The surface our binder covers, on a HEPN domain-containing protein from Thermoproteaceae, is made of helices and neighbouring loops, with tyrosines and aliphatic side chains lying among charged ones.

Here is the target: MYNINVKKKRRGRGVRREAAYWIREAWYDYCTARLLFEARRWSAAAFHCHQAVEKALKSLYLVALRREPPKTYVLTELYRELRRGRGVELSPSLEEGVAELNKFYIVSRYPDAAAGQPYEVVTRRDAERSLETAGEVLTLVEGVLRSLGYEGTPGDTRDCK

And here is the starting minibinder, 63 residues long: MDLRGFTREEILRALDVQIDQHPEEGEPARRNAETDDERILYAMQMADKFPDEFGAELERQRQ

Modelled complex:
């Protein structure tokens, strides 16, 4: 009995440090997206929102699932595996927002018929929704990380300073 | 790998071939992809990993 409890207490310190790196990098990408939005670079802002969510979800693999995150940028897959493992649960509307980030990532590299350039297709409203989605996901993920021992992202990083 | 100039259908058909040729890399797409957007993203990932082979398959699908 004692050895089992000691194992549980010792696990996760190095893993929590690595997860902290992922979530802090996620906030950095989110802040980059905010700057690009202010500069009216809608598609670039949405791209960085996608990157922020990817990193945030991957941080939960380390501490909630205790597995290495897969080498994928398909956000909806990252979420579904986390949900199956009880790592995080997004509202249906937030899940839809995550799926929308996948679409904006595709647009950046994939010329659909009649679509035009990515910076012509992704609108201000699209970038706005992307920022709302990313901010909400990062907040939820950080809440789960804190319940698992994460001390919190420094305010300067979170506030884009 | 730039996918510009190929239709979604051509990209998805090339993905199906590449999944069979690379079972370990294709397993996530086969097992987990639930939408065409997700399949396109997996195709983009495979094109990045096997650019020459994926490009050749895209050209075959265009024929």
């Amino acid at each position: 009995m004692y050895n089992i409890n000691v194992k549980k207490k010792r696990r996760g310190r190095g893993v929590r440090r690595e997860a902290a790196y992922w979530i802090r990098e996620a906030w950095y990408d989110y802040c980059t997206a905010r700057l690009l939005f202010e500069a009216r670079r809608w598609s670039a802002a949405a791209f960085h929102c996608h990157q922020a969510v990817e990193k945030a979800l991957k941080s939960l693999y380390l501490v909630a699932l205790r597995r290495e995150p897969p080498k994928t940028y398909v956000l909806t897959e990252l979420y579904r595996e986390l949900r199956r493992g009880r790592g995080v649960e997004l509202s249906p509307s937030l899940e839809e927002g995550v799926a929308e980030l996948n679409k904006f990532y595709i647009v950046s590299r994939y010329p659909d018929a009649a679509a035009g350039q990515p910076y012509e297709v992704v609108t201000r409203r699209d970038a706005e929704r992307s920022l709302e989605t990313a901010g909400e996901v990062l907040t939820l993920v950080e809440g789960v990380l804190r319940s698992l021992g994460y001390e919190g992202t420094p305010g300067d990083t979170r506030d884009c300073k | 790998m730039d996918l510009r100039g190929f239709t979604r259908e051509e990209i998805l058909r090339a993905l199906d071939v590449q999944i069979d040729q690379h079972p370990e890399e294709g397993e996530p797409a086969r097992r987990n992809a639930e939408t065409d957007d997700e399949r396109i993203l997996y195709a983009m990932q495979m094109a990045d990993k096997f650019p020459d082979e994926f490009g050749a398959e895209l050209e075959r699908q265009r024929q």

The binder's third helix lies across this surface. Its Leu41 and Met44 rest against the target's Tyr105 and Ile106, while its Glu38 and Asp48 form salt bridges with the target's Arg80 and Arg109. All structures and binding effects that follow are computed, and none has been measured. Each variant is made from the best design so far, the incumbent, and compared with it.

We begin with R8W, in the binder's first helix, and predicted binding is improved. Arg8 only brushes the target's Asp112, whereas tryptophan packs against the target's Ala113. A broad ring plausibly suits that small nonpolar residue. Elsewhere, binder Arg4 gains contact with target Asp112, and binder Asn32 and Asp37 lose contacts, including the latter's salt bridge to target Lys103. R8W is carried forward.

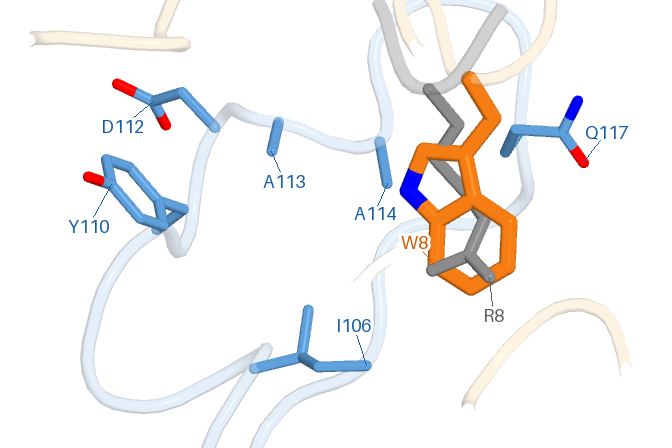
R8W near the target's Asp112, Ala113 and Ala114, with the old side chain in gray, the new one in orange and target residues in blue. Throughout, dashed lines are the polar contacts of just the one model drawn; the text counts only contacts that most of the models share.

With L41I and Q45Y together, both in the third helix, the modelled interface deteriorates sharply. Isoleucine keeps the leucine's target neighbours: Tyr73, Val74, Asn102, Tyr105 and Ile106. Gln45, however, hydrogen-bonds to the target's Thr72 and to the backbone of Tyr73, and tyrosine merely leans against Lys71 and Tyr73. Those lost bonds are a likely cost, although the pair does not tell us each substitution's share.

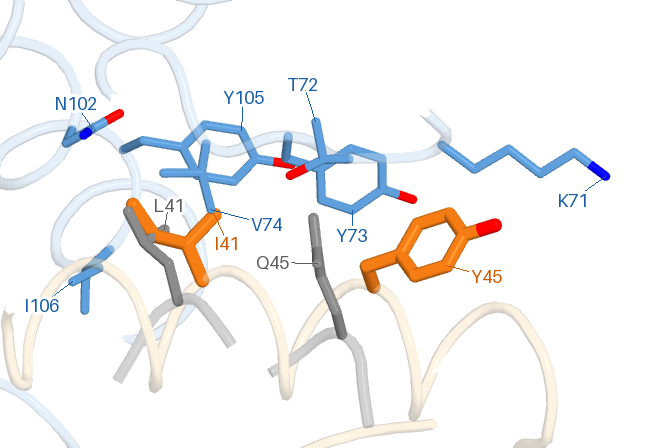
L41I and Q45Y with the target's Lys71, Thr72, Tyr73, Val74 and Ile106.

F6V, in the loop at the binder's start, is predicted to destabilize the complex. Phenylalanine and valine both just graze the target's Ala113, yet the binder shifts position, and its Met1 and Arg4 lose their contacts with target Tyr110 and Asp112. Perhaps the ring helps hold this end of the binder in shape.

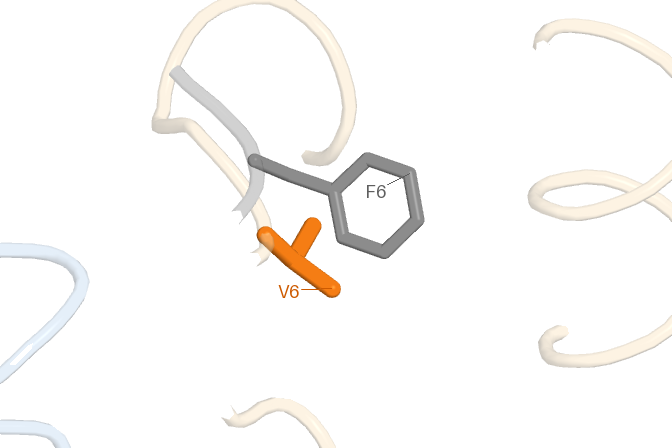
F6V, with no target residue near enough to be drawn.

Now M44S: predicted binding is greatly reduced. In the incumbent, Met44 reaches from the third helix across the target's Tyr105, Ile106, Arg109 and Tyr110. With serine, no reliable bound arrangement emerges, so we have no new contacts to inspect. A short polar side chain presumably cannot cover the surface that the long, flexible methionine does.

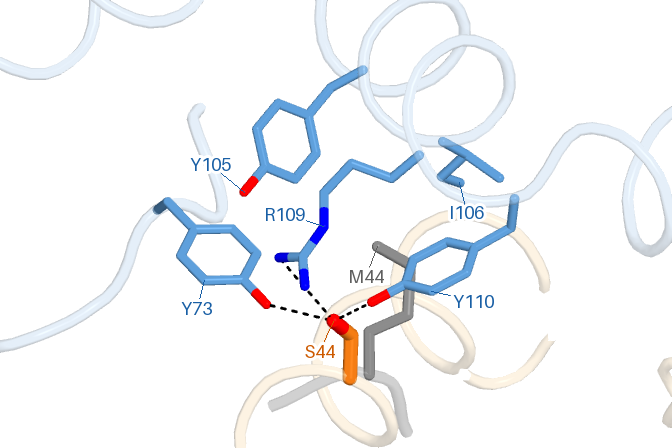
M44S with the target's Tyr73, Tyr105, Ile106, Arg109 and Tyr110.

L41R is predicted to destabilize the complex severely, and the binder's placement is again uncertain. Leu41 sits in the middle of the interface, enclosed by the target's Tyr73, Val74, Asn102, Tyr105 and Ile106. Arginine would bring extra length and a charge into these largely nonpolar surroundings, which probably accommodate neither.

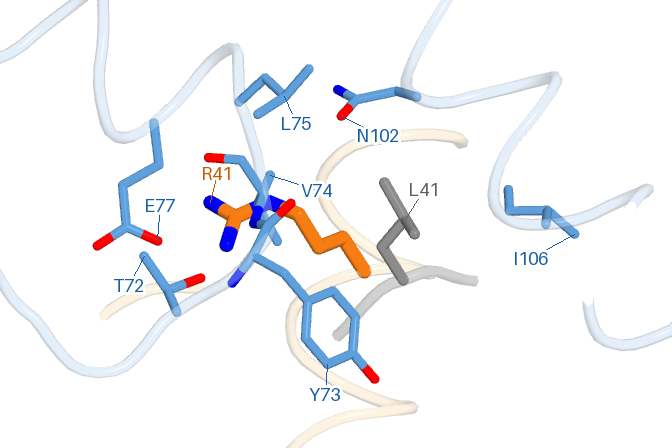
L41R laid onto the earlier design's pose, with the target's Tyr73, Val74, Asn102 and Ile106.

When L3D is combined with L41P, the modelled interface deteriorates badly, leaving no trustworthy docking. Aspartate puts a charge where the binder's Leu3 lay against the target's Tyr110. Proline removes the central leucine and also tends to disrupt a helix. Either could do harm, and we cannot separate them here.

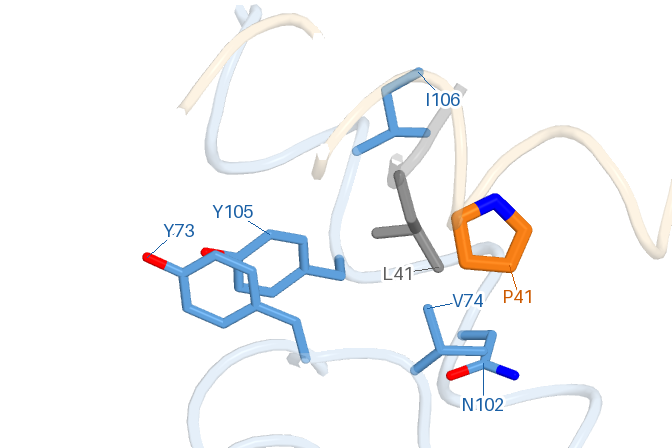
The L41P substitution with the target's Tyr73, Val74, Asn102, Tyr105 and Ile106.

Next comes M46F, and the modelled interface improves. Position 46 is in the third helix, but neither methionine nor phenylalanine makes lasting contact with the target. The visible change is in the second helix, where binder Arg31 gains a salt bridge to target Glu81 while also approaching the like-charged Arg84. The ring may adjust the binder's internal packing, though the contacts do not establish that. M46F joins R8W in the incumbent.

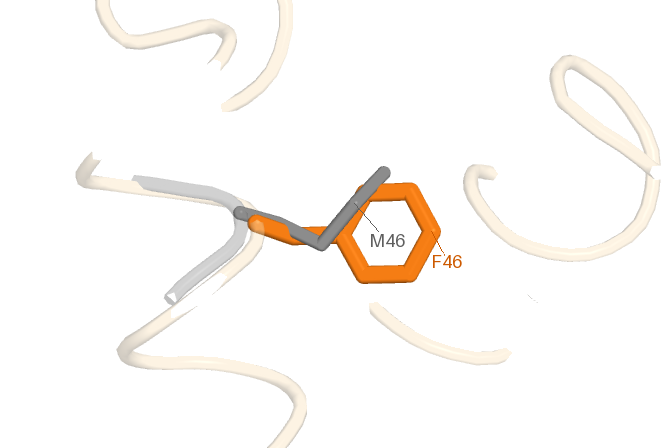
M46F, with no target residue within drawing distance.

D48E leaves predicted binding essentially unchanged. Asp48, further along the third helix, hydrogen-bonds to the target's Tyr73 and pairs with its Arg109. The longer glutamate keeps the hydrogen bond and rests against Tyr73, but loses the salt bridge. Added packing here and at binder Trp8 and Asp37 may compensate. We keep the aspartate.

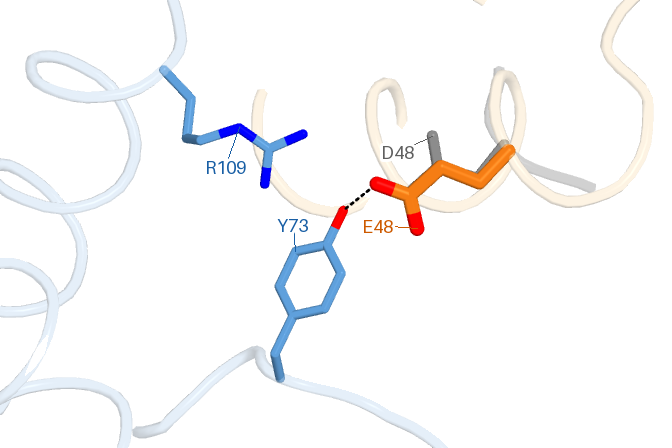
D48E with the target's Tyr73 and Arg109.

For W8L with E34K, predicted binding is also about the same. Trp8 now hydrogen-bonds to the backbone of the target's Ala113 and packs against Ala114; leucine settles against the target's Gln117 instead. In the loop before the third helix, Glu34 has a salt bridge to target Arg80, and lysine, sharing that arginine's charge, hardly reaches it. Both substitutions may be neutral, or their effects may cancel. Neither is kept.

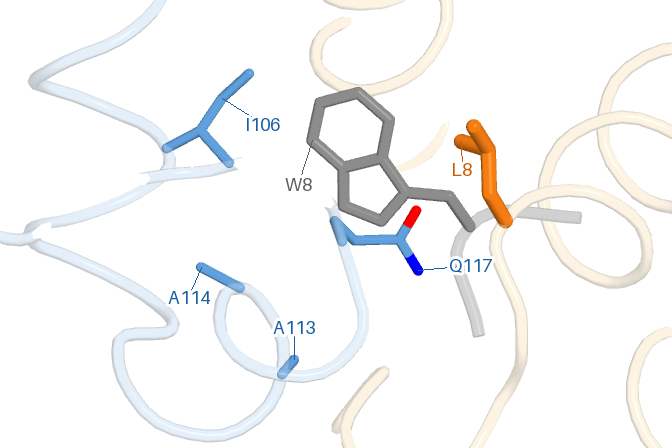
The W8L substitution with the target's Ile106, Ala113, Ala114 and Gln117.

Back at position 6, F6A makes the modelled interface deteriorate greatly. Alanine only skims the target's Asp112 and Ala113, so little direct contact is at stake. Some way off, binder Arg31 loses its salt bridge to target Glu81. Local contacts do not explain so large an effect, which again suggests a structural role for the phenylalanine.

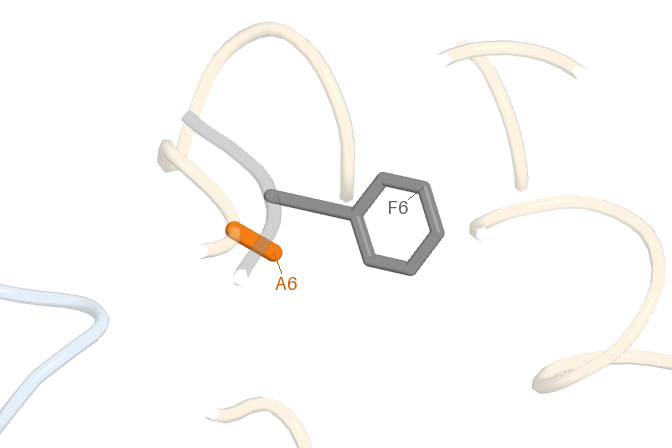
F6A, with no target residue close enough to appear.

At the neighbouring loop position, T7S leaves predicted binding practically unchanged. Neither side chain engages the target consistently, and serine retains the hydroxyl while dropping a methyl group. Binder Trp8 picks up contact with target Gln117, and binder Asn32 a hydrogen bond to target Glu81, without apparent benefit. The incumbent stands.

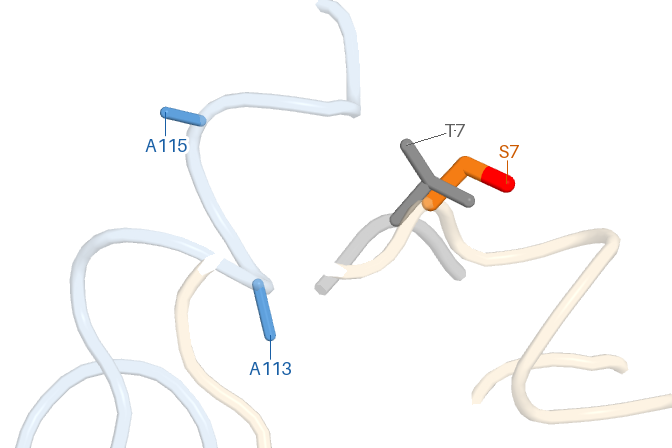
T7S with the target's Ala113 and Ala115.

W8R restores the starting residue, and predicted binding is reduced. This time arginine makes real contact: it keeps the hydrogen bond to the backbone of target Ala113, packs against Ala113 and Gln117, and hydrogen-bonds to Tyr119. A longer contact list, then, need not mean a better design. One possibility is that shielding a charged, flexible side chain from water costs more than those bonds return.

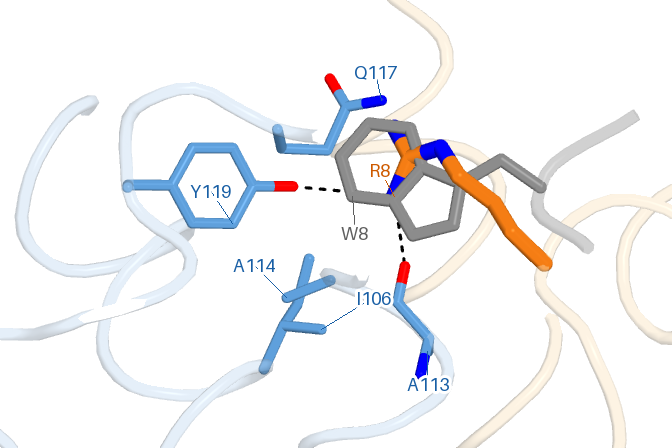
W8R with the target's Ala113, Ala114, Gln117 and Tyr119.

The pair F6S and L41I is predicted to destabilize the complex. Serine just grazes the target's Ala114, isoleucine again keeps the leucine's neighbours, and binder Arg31 loses its salt bridge to target Glu81. The result fits the other losses of Phe6, but isoleucine has not been tried alone. The drop is smaller than when L41I accompanied Q45Y, which hints that Gln45 mattered there, although the incumbent has changed since.

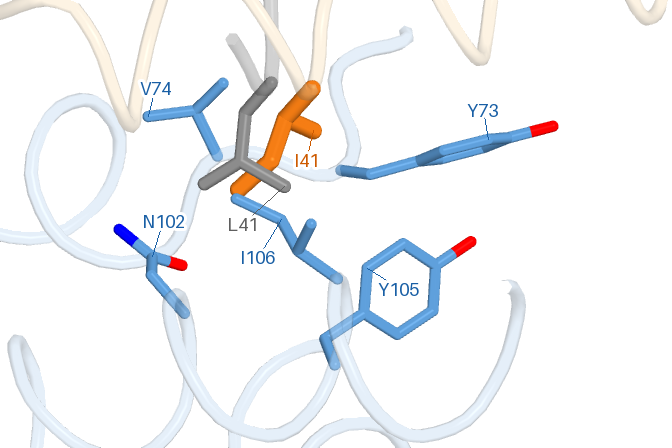
The L41I substitution with the target's Tyr73, Val74, Asn102, Tyr105 and Ile106.

With F6M, predicted binding is reduced. Methionine, like phenylalanine, has only a glancing contact with the target's Ala113. Binder Trp8 and Asp37 gain contacts with target Tyr119, while the salt bridge from binder Arg31 to target Glu81 disappears. Even a large nonpolar side chain falls short here, so the ring's shape may be what counts.

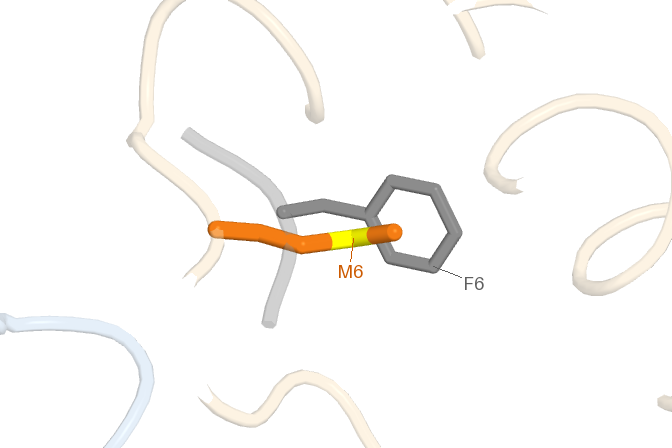
F6M, with no target residue in range to be drawn.

W8L together with Q18M is predicted to stabilize the complex. As before, leucine trades the tryptophan's contacts with target Ala113 and Ala114 for packing against Gln117, and binder Asp37 comes to rest on target Ile106. Position 18, in the first helix, has no persistent target contact as either glutamine or methionine. Methionine might benefit the binder's own fold, or leucine might bring a gain that E34K previously masked. We cannot tell which, and both substitutions are carried forward.

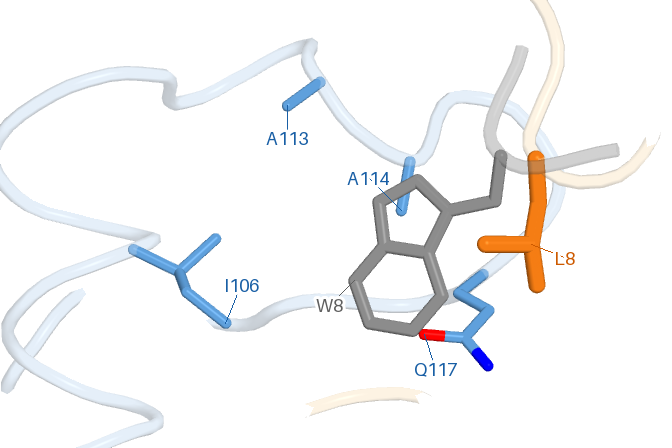
The W8L substitution with the target's Ile106, Ala113, Ala114 and Gln117.

With D36T and M44W, the modelled interface deteriorates. Threonine, in the third helix, gives up the aspartate's faint contact with target Gln117. Tryptophan keeps the target's Tyr110 and reaches Ala113, but loses the methionine's contacts with Tyr73, Tyr105, Ile106 and Arg109. Binder Leu3 also leaves target Tyr110, and binder Asp48 loses its salt bridge to Arg109. A poor fit of the rigid ring seems the likelier cause, though D36T may contribute.

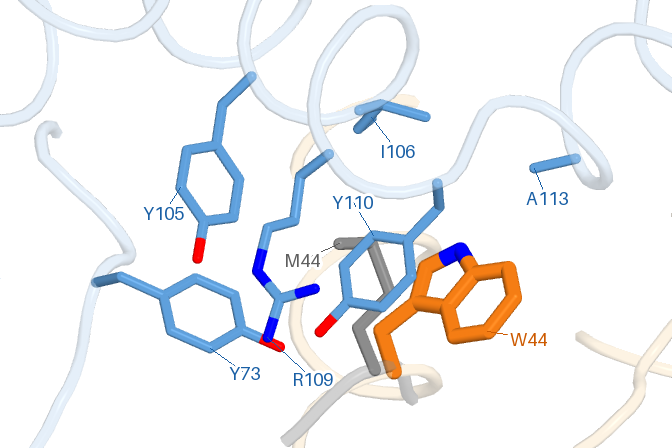
The M44W substitution with the target's Tyr73, Tyr105, Ile106, Arg109, Tyr110 and Ala113.

The best design overall is therefore the variant that introduced W8L and Q18M. It differs from the start by R8L, Q18M and M46F, its interface is modelled with confidence, and its predicted binding is greatly improved.

Its sequence is: MDLRGFTLEEILRALDVMIDQHPEEGEPARRNAETDDERILYAMQFADKFPDEFGAELERQRQ

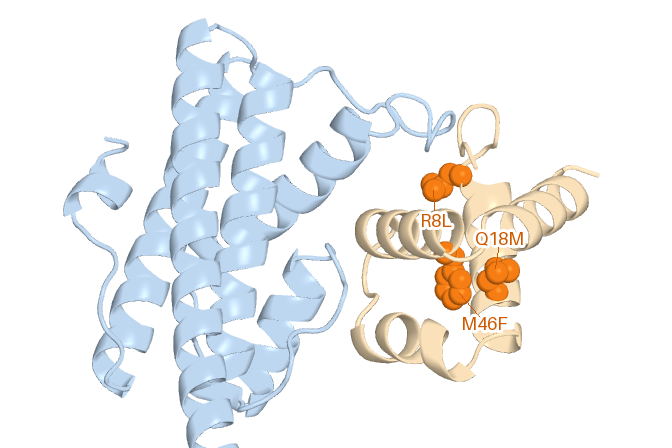
The whole final complex, with the target in pale blue, the binder in pale orange and the side chains that differ from the start as orange spheres.

So what does this target want from a binder? The predictions favor a helix that lays flexible, nonpolar side chains on the patch around the target's Tyr73, Val74, Tyr105 and Ile106: leucine at binder position 41 and methionine at 44. They disfavor arginine at 41 and serine at 44. Proline or isoleucine at 41 and tryptophan at 44 also appear only in losing variants, though always alongside another substitution.

Around that centre, the favored design keeps polar partners. Its Gln45 bonds to target Thr72 and Tyr73, its Glu38 to Thr76 and Arg80, and its Tyr42 to Glu77, while its Arg31 pairs with Glu81. Of these, only Gln45 was varied, so the others' importance is inferred from their contacts. Position 48 accepts either acidic residue, and the salt bridge from Glu34 can be lost without net predicted cost, at least alongside W8L.

At the edge, the predictions prefer a nonpolar residue over arginine at binder position 8: tryptophan, or leucine as in the design with Met18. They also favor phenylalanine at 6 and 46, although these residues make little or no contact with the target. Keep the nonpolar centre and its polar rim, and do not assume that a residue away from the interface is free to change.